The target was a Rieske domain-containing protein from a Bacteroidota bacterium.

Target sequence: MKNPIKLALAFIAACSLSTACKKENQGVPYVPVNITMYVTDPQFVNLNAVGGWVYITGGYRGILLYRKSQTEFAAYERACTFDPENTDEYVKMDANNIEAVDSHCGSRFLITDGSVTQGPAGVPLKTYQTHFDGTVLTIYN

Starting minibinder sequence: QQQQEEENLEFDAEAFRRLLERFQARPDFDADIKHHVGVLLRMVDLGVSPHIILRQFRLFQRKVREKYGDEDDVDERRFFTLKQQ

The predicted pose of the binder on its target:
Amino acid sequence: MKNPIKLALAFIAACSLSTACKKENQGVPYVPVNITMYVTDPQFVNLNAVGGWVYITGGYRGILLYRKSQTEFAAYERACTFDPENTDEYVKMDANNIEAVDSHCGSRFLITDGSVTQGPAGVPLKTYQTHFDGTVLTIYN
Amino acid sequence: QQQQEEENLEFDAEAFRRLLERFQARPDFDADIKHHVGVLLRMVDLGVSPHIILRQFRLFQRKVREKYGDEDDVDERRFFTLKQQ
């Protein structure tokens, strides 16, 4: 006689492990994002250098935009992934210019990929898609 | 200008990682300094642009100098070299 309960428990456990690694657990409500901008605009002068960054309006609690390389940007939702619907839980760029920090809960995230460097947050920052043609940057989801 | 400098910066990641691991093992460095070492190590492992890593290393050395004096200063040219233009 087969033990279907053991097989079901194994599947549940495997799914739980997979779910723990998914970005779906970021908890940020969906907000449409479709932003087109010229990186040469004087208001975005901080984006001229690799490692430069700005805040822009958009997404759920705002967007932190970071220049990763000559050709790549990263766009992060500013809601902290620890309790993101709480308006007190959002990130700012730290004075070190490489970590986004929620000063309320103390969570820290590496800005180059959004990964957690210090809890209580347990999942990376929510990201938005970017497309850069050398002049125009589009940010979307 | 910035693009030219970024393309011409050679980075000895293996040697730099070994330095960072020695700093991480220092029992006298405080938690803030060790956190910064950990961030540097992660950037090396992820292949982050050497220009970004170099800027962070300069900030790290400033923090160490402010807390512990300049005896731990390391010449960055051991790890970061501009190519001949």

Every structure and binding outcome described here came from computation, not measurement.

Step 1 introduced H35R and L46F into helix 3 of the binder, and together they pushed predicted binding downward. Both enlarged the side chain, but neither the starting design nor the variant could be placed reliably on the target, so no contacts explained the decline. The starting design remained the parent.

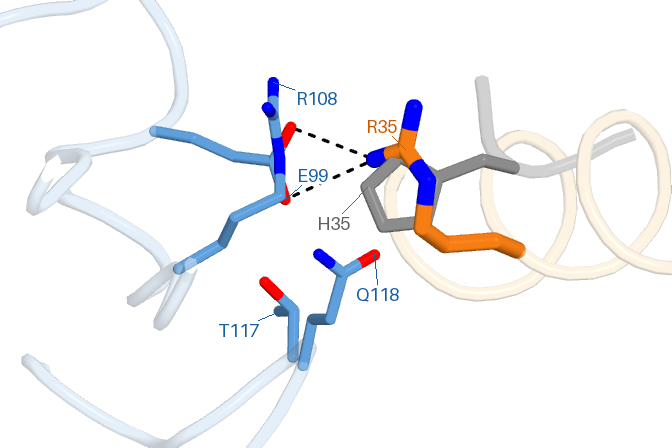
H35R near target Glu99, Arg108, Thr117 and Gln118, with the old side chain in gray, the new one in orange and target residues in blue. The close-ups each come from a single predicted structure, whose polar contacts are dashed; the text follows the consensus of the predictions, so the two can differ.

Step 2 tested V39I, also in helix 3, and its effect on predicted binding was neutral. Lengthening this branched hydrophobic side chain by one carbon left the binding mode as uncertain as before. The parent was kept.

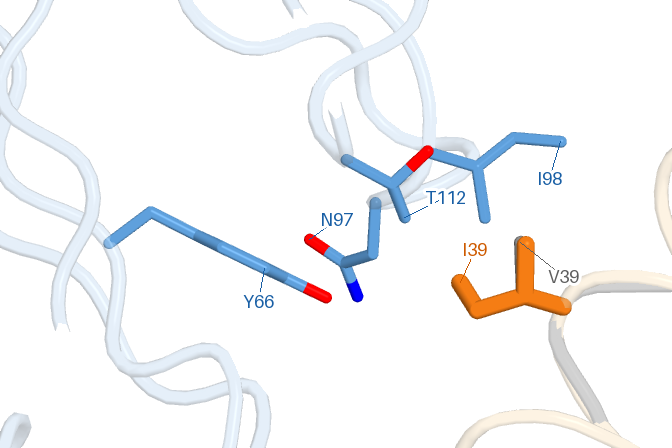
V39I with target Tyr66, Asn97, Ile98 and Thr112, the old binder superimposed on the new pose.

In step 3, S49E, in the loop between helices 3 and 4, greatly improved predicted target engagement relative to the parent. With Ser49 the binder had no dependable position, whereas Glu49 lay in light contact with target Val50, Lys68 and Ser69. A long acidic side chain may have suited the neighborhood of the positively charged Lys68, although no salt bridge was seen and such faint contacts explained little of so large a gain. This variant became the parent.

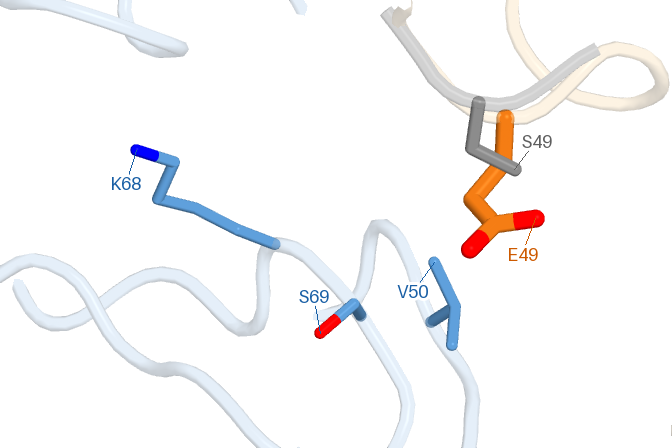
S49E beside target Val50, Lys68 and Ser69.

Step 4 combined M43L in helix 3 with R55I in helix 4, and the pair drove predicted binding sharply upward. Met43 had rested against target Ile98, and Leu43 met both Ile98 and Leu110. Arg55 had only grazed target Gly51 and Asn97, and Ile55 made no lasting contact. The branched, less flexible leucine plausibly fitted the hydrophobic patch better, but removing the long, charged arginine could also have helped, and neither substitution was tested alone. Both were carried forward.

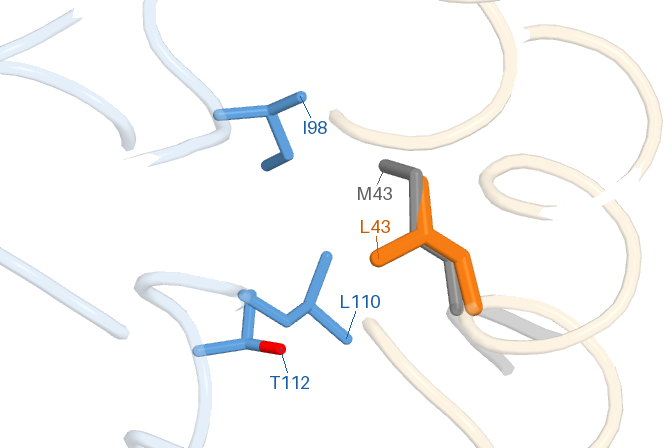
M43L with target Ile98, Leu110 and Thr112.

Step 5 returned to the loop with E49D, whose effect on predicted binding was detrimental. Asp49 settled against target Val50 but gave up the light contacts of Glu49 with Lys68 and Ser69. Elsewhere, binder Val39 gained packing with target Ile98 and binder Ile52 with Lys68, while binder His35 lost its packing with Thr117. Because aspartate kept the charge but was a methylene shorter, the result suggested that reach mattered here and that negative charge alone was insufficient. Glu49 was retained.

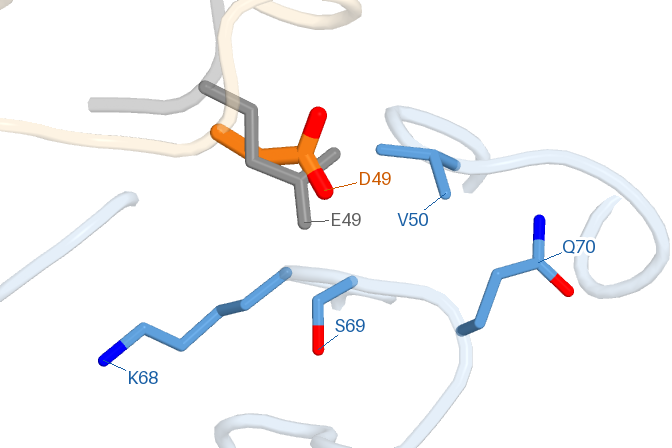
E49D with target Val50, Lys68, Ser69 and Gln70.

In step 6, F60L in helix 4 improved predicted engagement relative to the parent. Neither Phe60 nor Leu60 made persistent contact with the target, so the interface offered no direct explanation. The smaller aliphatic side chain may have altered how the binder's own helices fitted together. The variant became the parent.

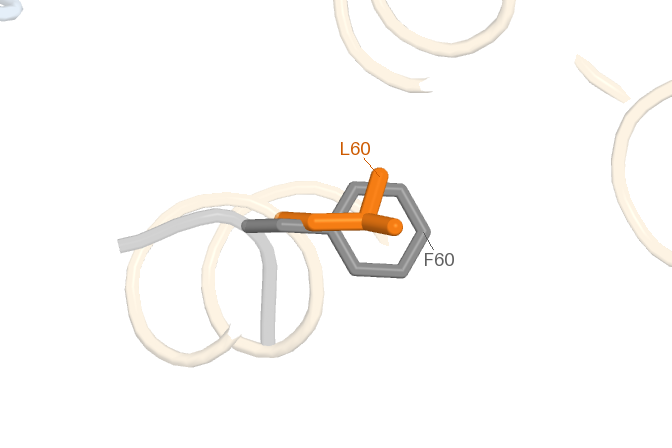
F60L, with no target residue near enough to be drawn.

Step 7 made H51A in helix 4, which left predicted binding essentially where it was. Neither His51 nor Ala51 engaged the target, consistent with the imidazole ring being dispensable. Binder Val39, Leu43 and Glu49 picked up packing with target Ile98, Thr112 and Ser69, respectively, without an evident benefit. The substitution was not adopted.

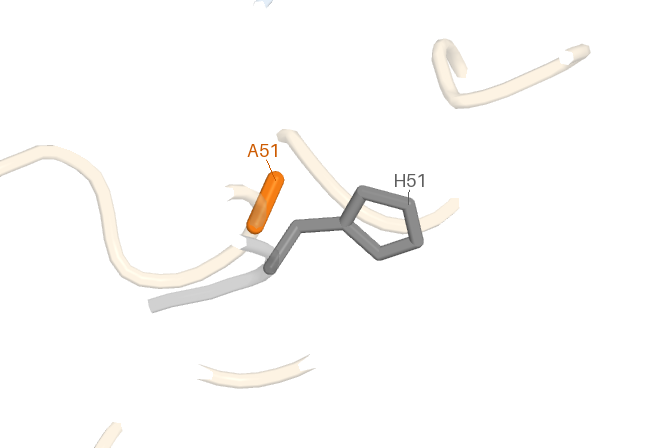
H51A, with no target residue within drawing range.

Step 8 paired R42A with L43Y in helix 3, and their effect on predicted binding was severely detrimental. In the parent, Arg42 formed a hydrogen bond to target Ser115, and Leu43 lay against Ile98 and Leu110. The variant could no longer be positioned with confidence. Alanine could not supply that hydrogen bond, and a bulky tyrosine may have crowded a patch that accommodated leucine, but the loss could not be divided between them. Both were discarded.

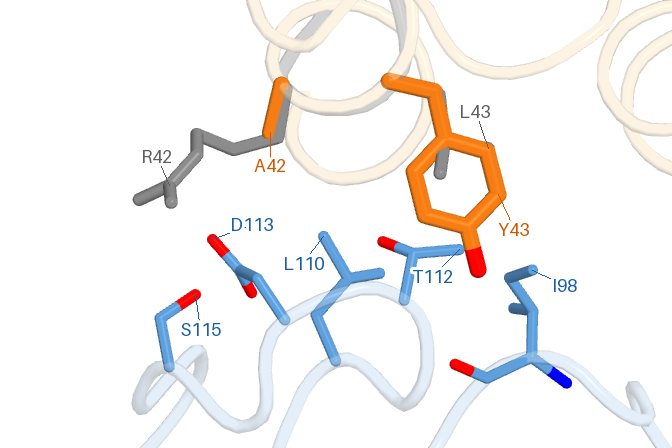
R42A and L43Y, superimposed on the earlier design's pose, with target Ile98, Leu110, Thr112, Asp113 and Ser115.

In step 9, R42Y alone greatly reduced predicted engagement relative to the parent. The bond from Arg42 to target Ser115 again gave way to an unresolved binding mode, this time with Leu43 intact. Tyrosine can donate a hydrogen bond, but like alanine it lacks the flexible reach and positive charge of arginine, which may have mattered near the acidic target Asp113. Arg42 was kept.

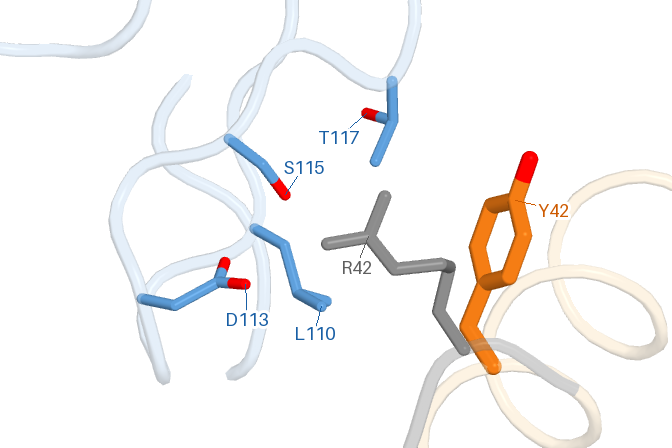
R42Y with target Leu110, Asp113, Ser115 and Thr117.

Step 10 tested L46Q in helix 3, and predicted binding hardly moved. Leu46 had brushed target Leu110, Thr112 and Asp113, whereas Gln46 formed hydrogen bonds to Thr112 and Asp113 and packed against the latter. Binder Arg42, Leu43 and Glu49 also gained packing with target Thr117, Thr112 and Ser69, respectively. The amide suited this polar loop, but its new bonds may only have repaid the cost of displacing water from the same groups. The parent was unchanged.

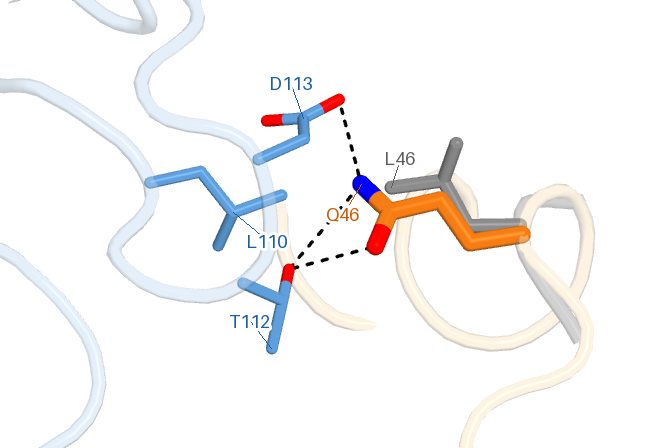
L46Q beside target Leu110, Thr112 and Asp113.

Step 11 combined V39I in helix 3 with L59Y in helix 4, and the effect on predicted binding was neutral. Val39 had packed against target Glu99, and the longer Ile39 reached Ile98 as well. Tyr59 rested on target Asn96, as Leu59 had. Binder His36, Leu43 and Glu49 gained packing with target Asn96, Thr112 and Ser69, respectively, but binder His35 lost its hydrogen bond to Arg108. These gains and losses may have canceled, and neither substitution was carried forward.

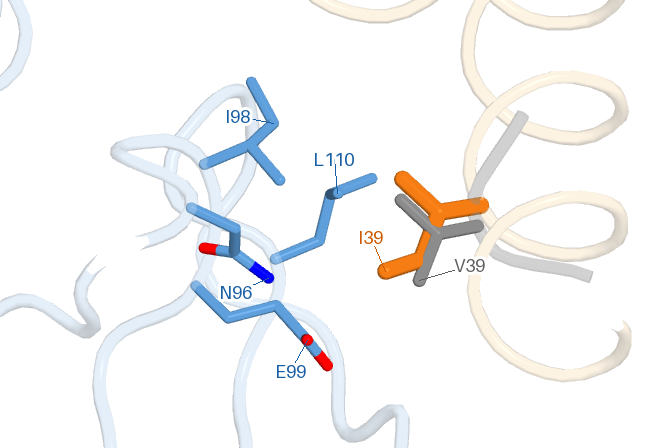
V39I with target Asn96, Ile98, Glu99 and Leu110.

In step 12, H35Q and V39Y in helix 3 left predicted engagement far below that of the parent. His35 had formed hydrogen bonds to target Glu99 and Arg108 and packed against Glu99 and Thr117, while Val39 also lay against Glu99. The variant had no reliable placement. Glutamine may have failed to reproduce the geometry of the imidazole ring, or tyrosine may have been too large for a site that tolerated valine and isoleucine. The two causes could not be separated, and the parent was kept.

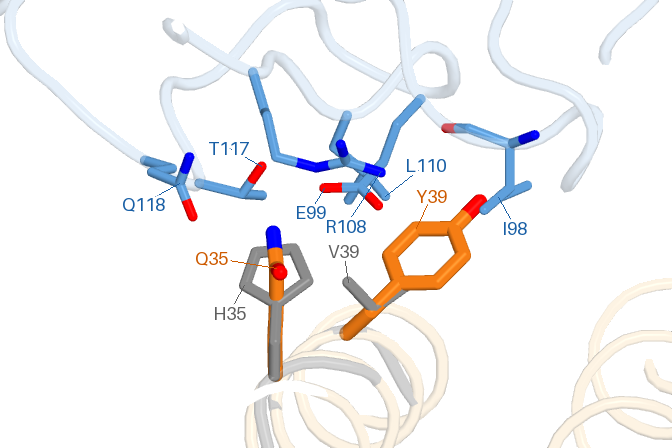
H35Q and V39Y, overlaid on the earlier design's pose, with target Ile98, Glu99, Arg108, Leu110, Thr117 and Gln118.

Step 13 introduced I52M in helix 4, which pushed predicted binding steeply downward. Ile52 had packed against target Val50, whereas Met52 only skimmed Val50, Tyr66, Lys68, Ile98 and Thr112. Binder His35 gained packing with target Arg108, but this did not compensate. The compact, branched isoleucine probably provided a defined fit that the longer, flexible methionine could not, despite approaching more of the target. Ile52 was retained.

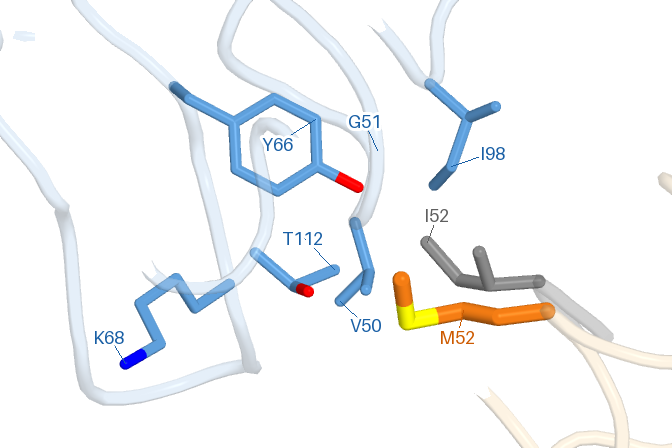
I52M among target Val50, Gly51, Tyr66, Lys68, Ile98 and Thr112.

Step 14 paired R18E in helix 2 with V39I in helix 3, and the effect on predicted binding was neutral. Position 18 stayed clear of the target with either charge. Ile39 again added target Ile98 to the Glu99 contact made by valine, and binder Glu49 gained packing with Ser69. As in step 11, binder His35 lost its hydrogen bond to target Arg108, suggesting that extra bulk at position 39 slightly displaced the histidine one helical turn away. Neither substitution was adopted.

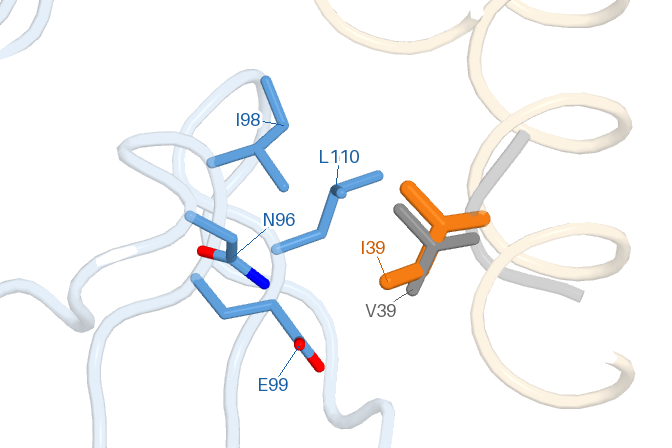
V39I alongside target Asn96, Ile98, Glu99 and Leu110.

In step 15, G47N in the loop after helix 3 gave predicted engagement comparable to that of the parent. Neither residue held a contact with the target, although binder Glu49 again gained packing with target Ser69. Asparagine often tolerates the backbone angles that glycine adopts in turns, which may explain why the exchange mattered so little. The parent was kept.

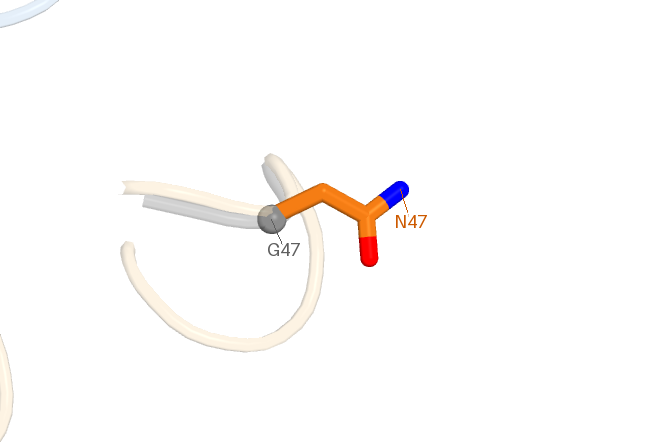
G47N, with no target residue close enough to be shown.

Step 16 made E7M in helix 1, which did not appreciably shift predicted binding. Glu7 had no sustained contact with the target, and Met7 merely grazed target Gln70. A glancing encounter with a polar side chain presumably buried too little hydrophobic surface to matter, and the substitution was not adopted.

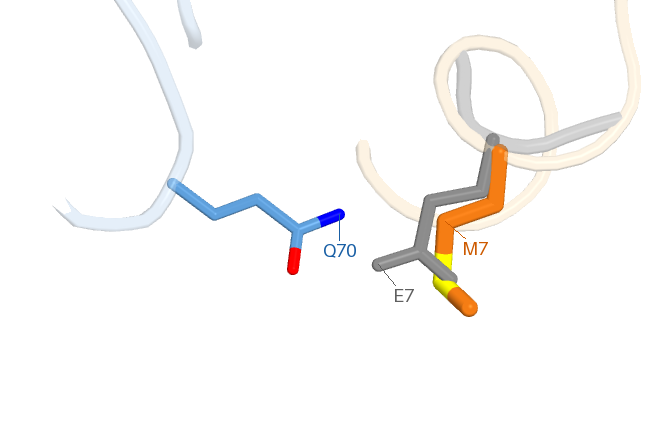
E7M near target Gln70.

The best design was therefore the variant from step 6, carrying M43L, S49E, R55I and F60L. Its predicted binding was far better than that of the starting design, and its interface was modelled with confidence.

Final minibinder sequence: QQQQEEENLEFDAEAFRRLLERFQARPDFDADIKHHVGVLLRLVDLGVEPHIILIQFRLLQRKVREKYGDEDDVDERRFFTLKQQ

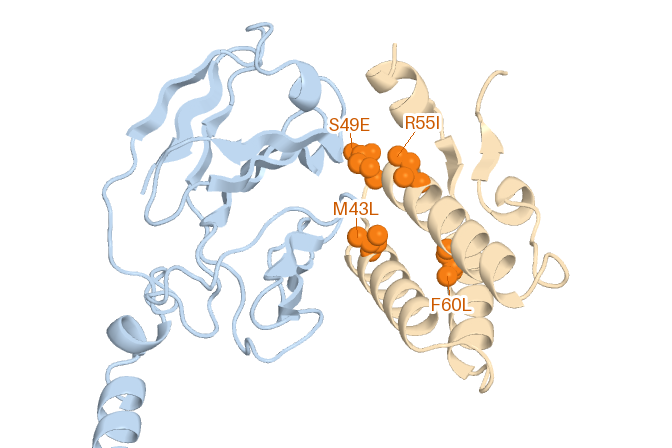
The final complex, with the target in pale blue, the binder in pale orange and side chains that differ from the start as orange spheres.

Taken together, the predictions favored a binder that covered target Ile98, Leu110 and Val50 with compact aliphatic side chains and flanked them with polar contacts. On binder helix 3, this meant leucine at position 43 against Ile98 and Leu110, arginine at 42 bonding to Ser115, histidine at 35 bonding to Glu99 and Arg108, and valine or isoleucine at 39 against Glu99. In the following loop, Val48 packed against target Thr112, and position 49, beside Val50, favored glutamate over serine or aspartate. On helix 4, Ile52 rested on target Val50, Gln56 bonded to the backbone of Asn96 and packed against Ile98, and Leu59 lay against Asn96; positions 48 and 56 were never varied. Leucine was preferred to phenylalanine at position 60 despite making no steady target contact.

The predictions argued most directly against tyrosine at 42, methionine at 52 and aspartate at 49. Alanine at 42, tyrosine at 39 or 43, arginine or glutamine at 35 and phenylalanine at 46 were also suspect, although each was tested only in a pair. Added hydrogen bonds at position 46 and substitutions at the peripheral positions 7, 18, 47 and 51 brought no predicted gain, so the models favored preserving the fit of the central side chains over simply adding contacts.